# Side-chain swaps in a minibinder against a bacterial cytoplasmic protein

A leucine on a helical face of the target, a bacterial cytoplasmic protein, lay at the center of this site, with an arginine one turn before it and a glutamine one turn after. An 86-residue minibinder covered that face with its first and third helices. All structures and all shifts in binding described here were computed, and none was checked by experiment.

Target sequence: MSRTLREQLAVQVVIKEIQEAYRQRKLIKTGDCIDDMLRDSLFEADVEKVILNATSIEKVMPATSSRASSPKNTHYVIPGESTKCIKIFCKVCSNYHPETGEFMMWRLTSFCISK

Starting binder sequence: SEIERARRILAPLVSRFRKALFKHDLPEMIFAIREARKVFREYRRKAGKNAKPEDVEELRTIVRLLKKLHRAFGAELTPEEEQDDN

Folding the sequences together gives this model.
Amino acid sequence: MSRTLREQLAVQVVIKEIQEAYRQRKLIKTGDCIDDMLRDSLFEADVEKVILNATSIEKVMPATSSRASSPKNTHYVIPGESTKCIKIFCKVCSNYHPETGEFMMWRLTSFCISK
Amino acid sequence: SEIERARRILAPLVSRFRKALFKHDLPEMIFAIREARKVFREYRRKAGKNAKPEDVEELRTIVRLLKKLHRAFGAELTPEEEQDDN
């Protein structure tokens, strides 16, 4: 099913926010993300390409882990390719303060070769 | 219905806006915003007291998101146009 006009525009807003966070060095990699990149021999240039070239969000998932700081935390899967044109699984999470509900940060939680 | 008519007119405007967004074509983005505002105003006029609150909020949100995306590149809208539409 096609997304509503509202959803299409909301996705574009999310993409712009993630890209701006990246440009400002505010897109923080998790330990899992760093482990992914080391395992798959992926570098910062690959992250830059996927994030800054993003035009869509493939999937939106609420954070369901017991480790999530807030139920408002949301995972976004961004389609993209490495600098060698290998398909990448890229997942970014919006993190919210558990007490105030205020937006805190963007985190890059997965960055690995797609299976 | 008037909401379906508004959606039909807005769909190509949103598509046009998104293409302009990726090309950084600011005049085209502003044009699409102003046309979307006209669609919203016409809907309010034609639907009048029969407008469902959720339908009004749907259209208002579309216009607001267009303005928000445009602000990321610069402010070419007047102060009045930057505010939420009623």
């Amino acid at each position: 099913m096609s997304r509503t006009l509202r959803e299409q525009l909301a996705v574009q807003v999310v993409i712009k926010e993630i890209q701006e966070a990246y440009r400002q060095r505010k897109l923080i990699k998790t330990g899992d993300c760093i482990d992914d990149m080391l395992r798959d021999s992926l570098f910062e240039a690959d992250v830059e390409k996927v994030i800054l070239n993003a035009t869509s969000i493939e999937k939106v998932m609420p954070a369901t882990s017991s480790r999530a700081s807030s139920p408002k935390n949301t995972h976004y899967v961004i389609p993209g390719e490495s600098t060698k044109c290998i398909k990448i699984f890229c997942k970014v999470c919006s993190n919210y303060h558990p007490e105030t509900g205020e937006f805190m940060m963007w985190r890059l939680t997965s960055f690995c070769i797609s299976k | 219905s008037e909401i379906e008519r508004a959606r039909r007119i807005l769909a190509p405007l949103v598509s046009r806006f998104r293409k302009a967004l990726f090309k950084h074509d600011l005049p085209e983005m502003i044009f699409a915003i102003r046309e979307a505002r006209k669609v919203f105003r016409e809907y309010r006029r034609k639907a009048g007291k029969n407008a469902k609150p959720e339908d009004v909020e749907e259209l208002r949100t579309i216009v607001r998101l267009l303005k928000k995306l445009h602000r990321a590149f610069g402010a070419e809208l007047t102060p009045e146009e930057e505010q939420d539409d009623n």

At the start, binder residues V14, I62, L65 and L66 surrounded that leucine, target L9. Toward one end of the site, binder A11 met target L5, while binder E58 and T61 lay against target R6. Toward the other, binder L21, F22, K68, L69 and A72 covered the patch formed by target Q12, V13, K16 and T55.

## Round 1: L21S+I62M

The paired swap L21S+I62M underperformed the starting design in silico and was dropped. Binder L21 in helix 1 had touched target Q12, and I62 in helix 3 had nestled among target L5, R6 and L9. The variant could not be placed reliably on the target. Serine offers less nonpolar surface and methionine is more flexible than isoleucine, so either swap could have been responsible.

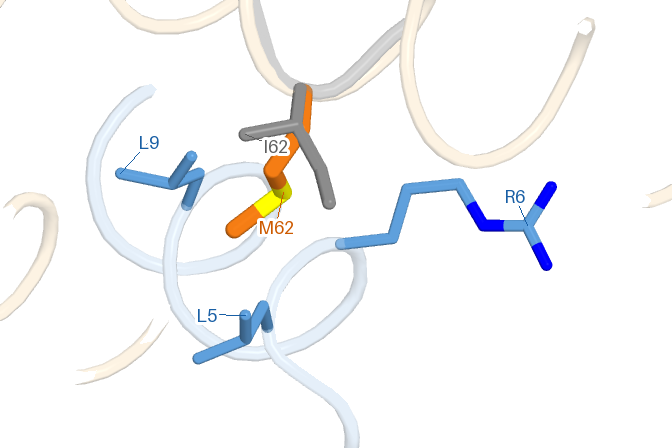
I62M is overlaid on the earlier pose, with the old side chain gray, the new one orange, and target L5, R6 and L9 blue. Throughout, dashed lines are the polar contacts of just the one model drawn; the discussion ignores those that don't recur across predictions.

## Round 2: T61W

With T61W, predicted binding was reduced, and the starting design stayed. The small threonine on helix 3 had rested against target R6, whereas the tryptophan variant gave no dependable binding geometry. An indole ring can stack on arginine, but it may have been too bulky here.

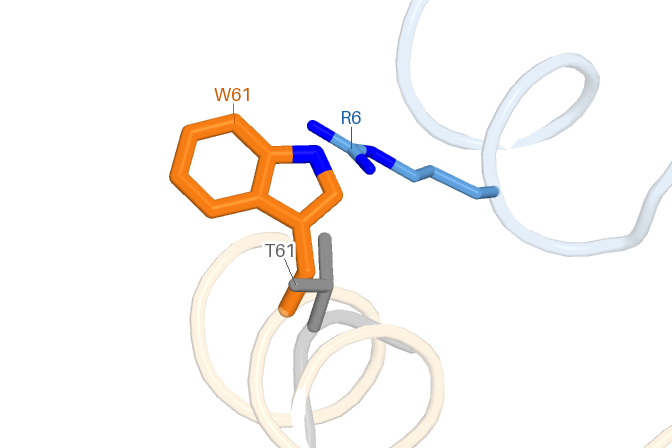
Binder swap T61W is shown beside target R6.

## Round 3: E58I

E58I underperformed in silico and was set aside. Binder E58, on helix 3, had lain against target R6, and the model was unsure how the isoleucine variant would sit. Removing a negative charge beside an arginine plausibly cost some electrostatic attraction.

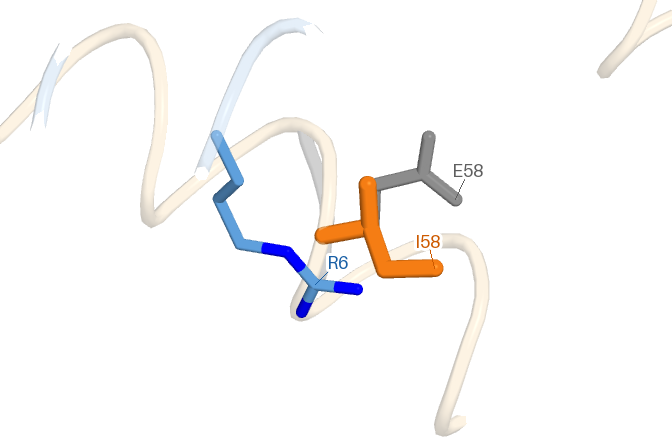
E58I is superimposed on the earlier pose near target R6.

## Round 4: R18I

R18I improved predicted binding and gave a new best design so far. The arginine on helix 1 had only grazed target Q8, Q12 and T55. Isoleucine settled against target L9 and Q12, and binder L21 picked up a contact with target K16. A compact hydrophobic side chain probably suited the rim of the leucine patch better than a long, charged one.

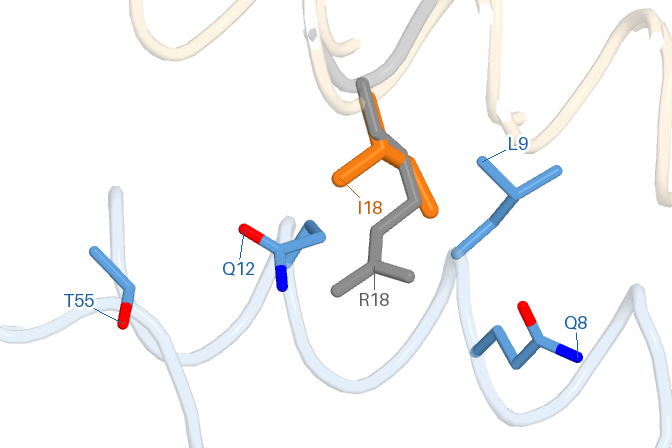
R18I appears with target Q8, L9, Q12 and T55.

## Round 5: L69F

Predicted binding was sharply reduced by L69F, so leucine stayed. In helix 3 it had fitted against target Q12 and V13, but no trustworthy arrangement emerged with phenylalanine. Both residues are hydrophobic, which suggests that the trouble lay in the size and rigidity of the ring.

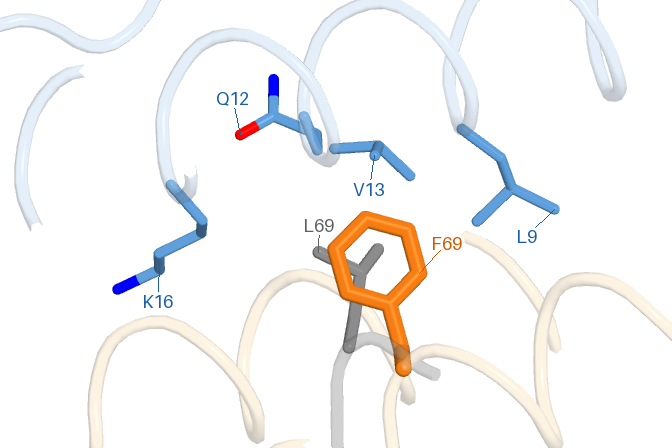
L69F is drawn among target L9, Q12, V13 and K16.

## Round 6: F73Y

F73Y outperformed the best design so far in silico and was kept. Phenylalanine, late in helix 3, had leaned on target K16. Tyrosine preserved that contact and added a hydrogen bond to the lysine. The rings differ only by a hydroxyl, so offering a polar partner to the lysine was the likely benefit.

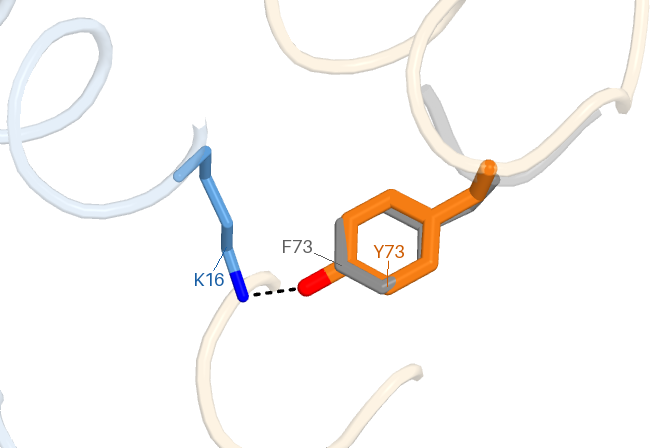
F73Y is shown next to target K16.

## Round 7: I18M

I18M reduced predicted binding, and isoleucine was retained. Methionine still reached target Q12 but lost the contact with target L9. Elsewhere, binder L65 gained target A10 and binder K68 formed a salt bridge with target E17. Those additions apparently did not make up for thinner coverage of the central leucine.

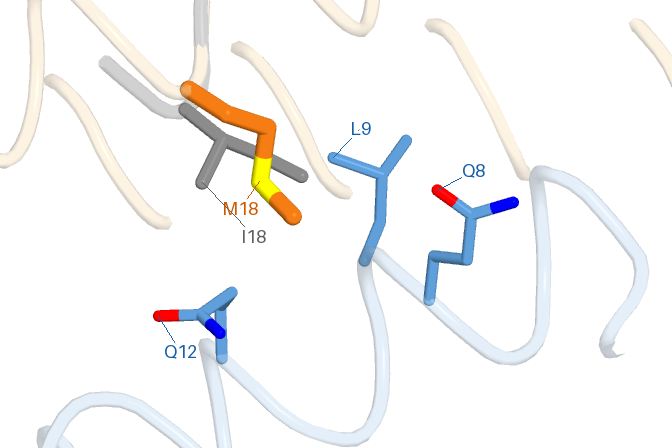
I18M appears alongside target Q8, L9 and Q12.

## Round 8: R7M

After R7M, predicted binding was essentially unchanged, and the swap was not adopted. Arginine and methionine alike only brushed target L5 from early in helix 1, so the position seemed peripheral. A salt bridge appeared between binder E58 and target R6 without any clear overall benefit.

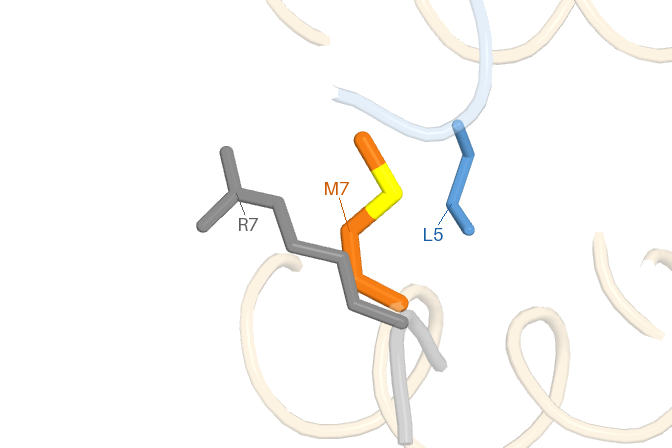
R7M is drawn near target L5.

## Round 9: K68F

K68F underperformed by a wide margin in silico and was rejected. Both side chains lay against target V13 from helix 3, so the contacts alone did not explain the drop. One possibility is that lysine's positive charge suited the nearby target E17, an attraction that phenylalanine could not supply.

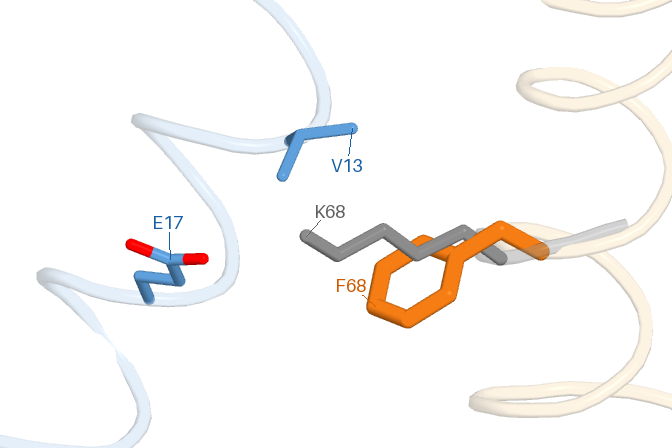
K68F is shown with target V13 and E17.

## Round 10: E58S

E58S greatly reduced predicted binding, so glutamate remained. It had reached target R6, while serine made no lasting contact with the target. The short, neutral side chain presumably lacked both the reach and the charge to engage the arginine, and serine also tends to support helices less well.

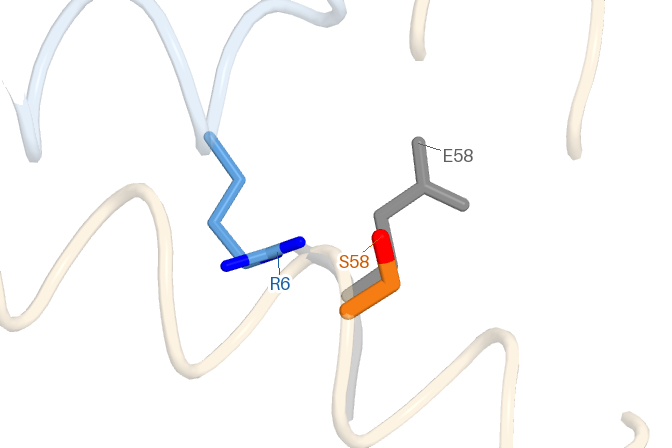
E58S is pictured beside target R6.

## Round 11: T61E+L66M

Together, T61E+L66M improved predicted binding, and both helix 3 swaps were carried forward. Each position kept its partner, target R6 for 61 and target L9 for 66. The new contacts arose elsewhere: binder F17 met target L9, binder I18 met target Q8, and binder L65 met target A10. Glutamate may have complemented the arginine's charge, and flexible methionine may have let its neighbors settle closer. Neither swap was tested alone, so the credit could not be divided.

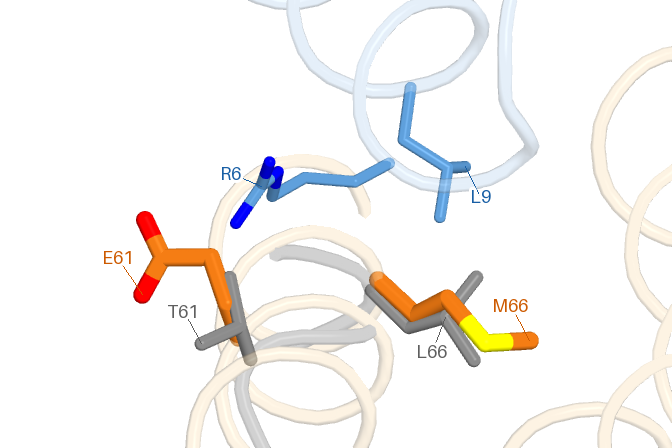
T61E+L66M is shown with target R6 and L9.

## Round 12: E58I

Tried on the updated design, E58I underperformed in silico and was discarded. By then binder E58 only skimmed target R6, and isoleucine found no consistent partner. Charges attract without close packing, which could explain why glutamate was preferred over both isoleucine and serine here.

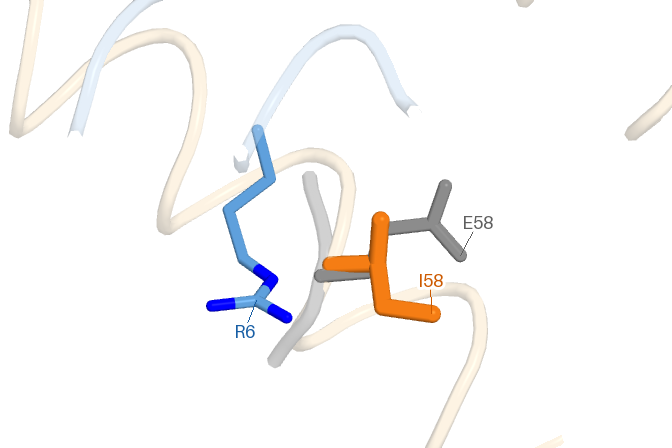
E58I is drawn on the updated binder near target R6.

## Round 13: A75G

A75G outperformed the best design so far in silico and took its place. Neither alanine nor glycine at this loop position held a contact with the target. However, binder Y73 regained its packing against target K16, which had loosened since round 6. Glycine permits backbone angles that alanine disfavors, so it may have eased the exit from helix 3, though any such effect was indirect.

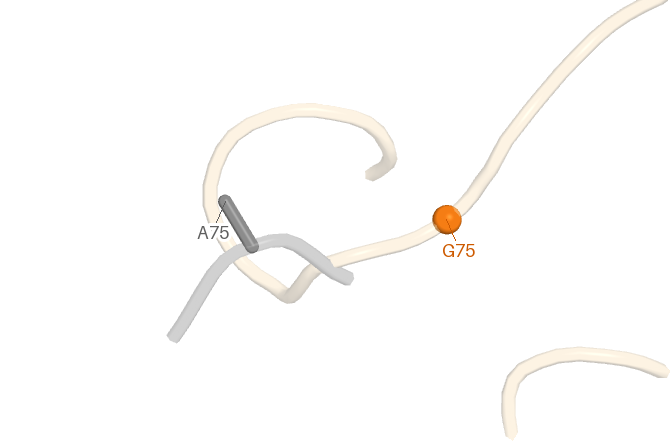
A75G is shown with the old binder laid onto the new pose and no target residue close enough to draw.

## Round 14: L65M

Predicted binding was reduced with L65M, and leucine stayed in helix 3. Methionine kept leucine's contacts with target R6 and L9 and added target A10. Binder E58 also closed in on R6, and binder E61 formed a salt bridge with it. These gains did not account for the outcome; perhaps branched leucine fitted with less loss of side-chain freedom.

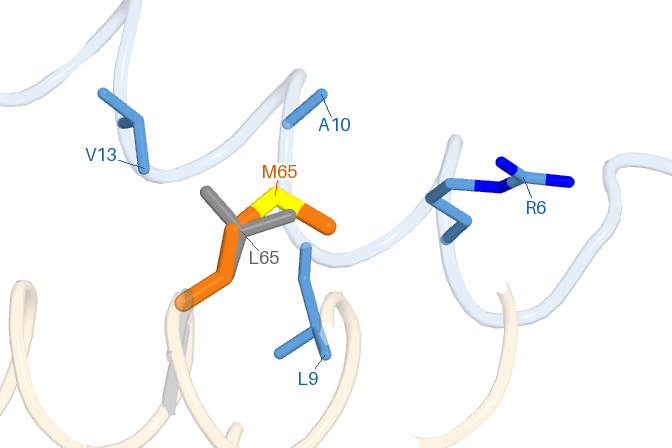
L65M appears among target R6, L9, A10 and V13.

## Round 15: F22T

F22T left predicted binding about the same and was not carried forward. From helix 1, phenylalanine had spanned target Q12 and the loop residue T55, whereas threonine touched only T55. The ring's contact with the glutamine therefore seemed dispensable.

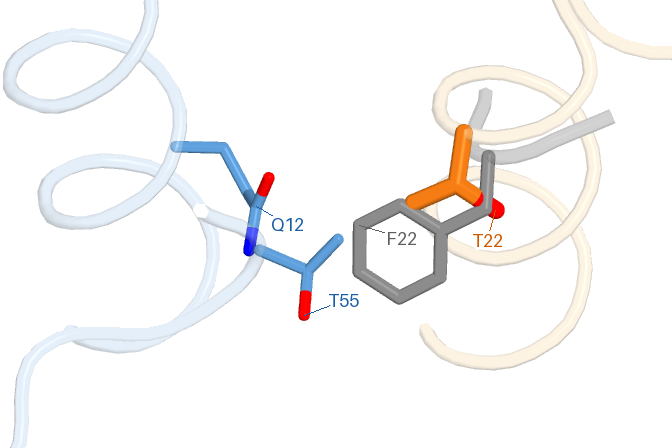
F22T is pictured with target Q12 and T55.

## Round 16: A72D

A72D performed on a par with the best design so far in silico, so alanine remained. Both residues sat against target K16 from helix 3. Aspartate might have been expected to pair with the lysine, but no salt bridge appeared in the model.

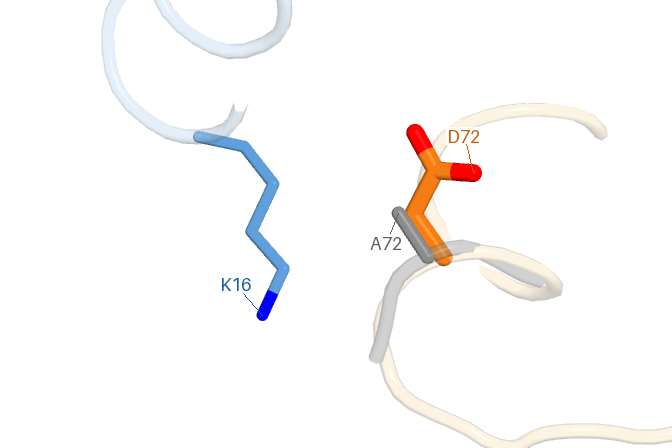
A72D is drawn beside target K16.

## Round 17: E61V+Y73W

The combination E61V+Y73W strongly reduced predicted binding and was dropped. Valine still touched target R6 and tryptophan still touched target K16, so the partners were the same. Yet valine removed a negative charge and is less at home in a helix, while tryptophan replaced the phenol with a larger ring lacking a hydroxyl. Either change, or both, could have caused the loss.

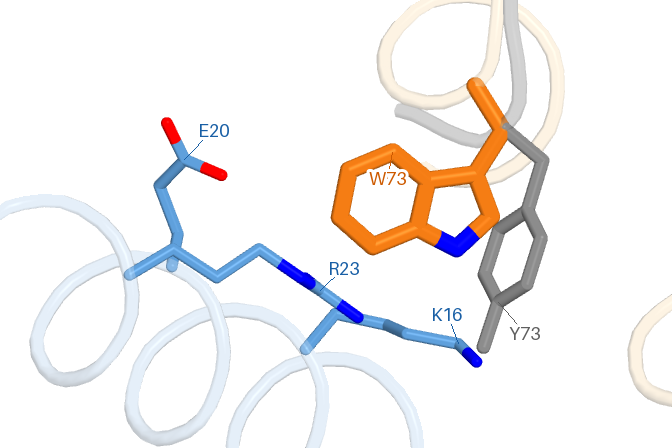
Y73W is shown with target K16, E20 and R23.

## Round 18: L65P

L65P underperformed heavily in silico and was rejected. Leucine had contacted target R6 and L9, and proline kept only L9. Proline also cannot donate a backbone hydrogen bond, so it probably disturbed helix 3 in the middle of the binding face.

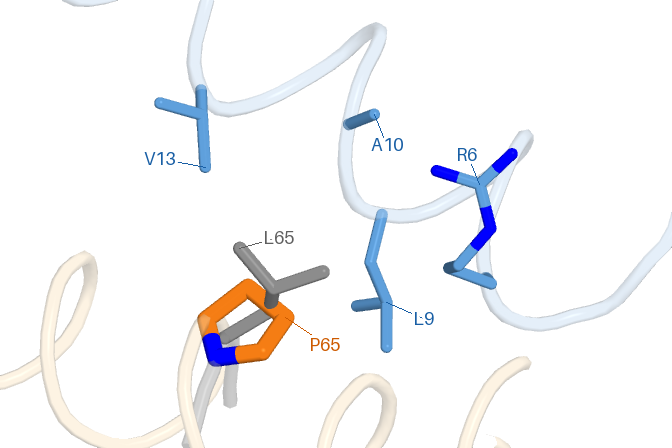
L65P is pictured among target R6, L9, A10 and V13.

## The resulting design: R18I+T61E+L66M+F73Y+A75G

The best design overall was the one from round 13. It far outperformed the start in silico, and its interface was modelled with confidence.

Final binder sequence: SEIERARRILAPLVSRFIKALFKHDLPEMIFAIREARKVFREYRRKAGKNAKPEDVEELREIVRLMKKLHRAYGGELTPEEEQDDN

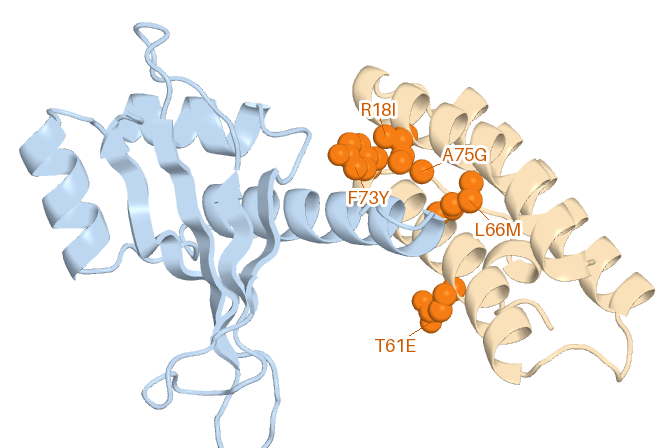
The whole final complex has the target in pale blue and the binder in pale orange, with orange spheres for side chains that differ from the start.

## What this target wants from a binder

The predictions favored a close hydrophobic fit around target L9, supplied by binder V14, F17, I18, I62, L65, M66 and L69, with A11 helping to cover target L5. Shape mattered within that patch. Isoleucine was preferred to arginine or methionine at 18, and leucine to the alternatives tried at 65 and 69. Methionine was accepted at 66, though only tested as part of a pair.

Around this core, the predictions favored complementary polar groups: binder glutamates at 58 and probably 61 near target R6, lysine at 68 over target V13 and near E17, and tyrosine at 73 against target K16. Glycine was preferred at binder loop position 75, while positions 7, 22 and 72 tolerated the one swap tried at each.

The changes to avoid in the binder, according to the predictions, were aromatic rings at 61, 68 or 69, loss of the acid at 58, and proline in the middle of helix 3. Extra contacts alone were a poor guide, since variants that gained salt bridges could still show unchanged or reduced predicted binding.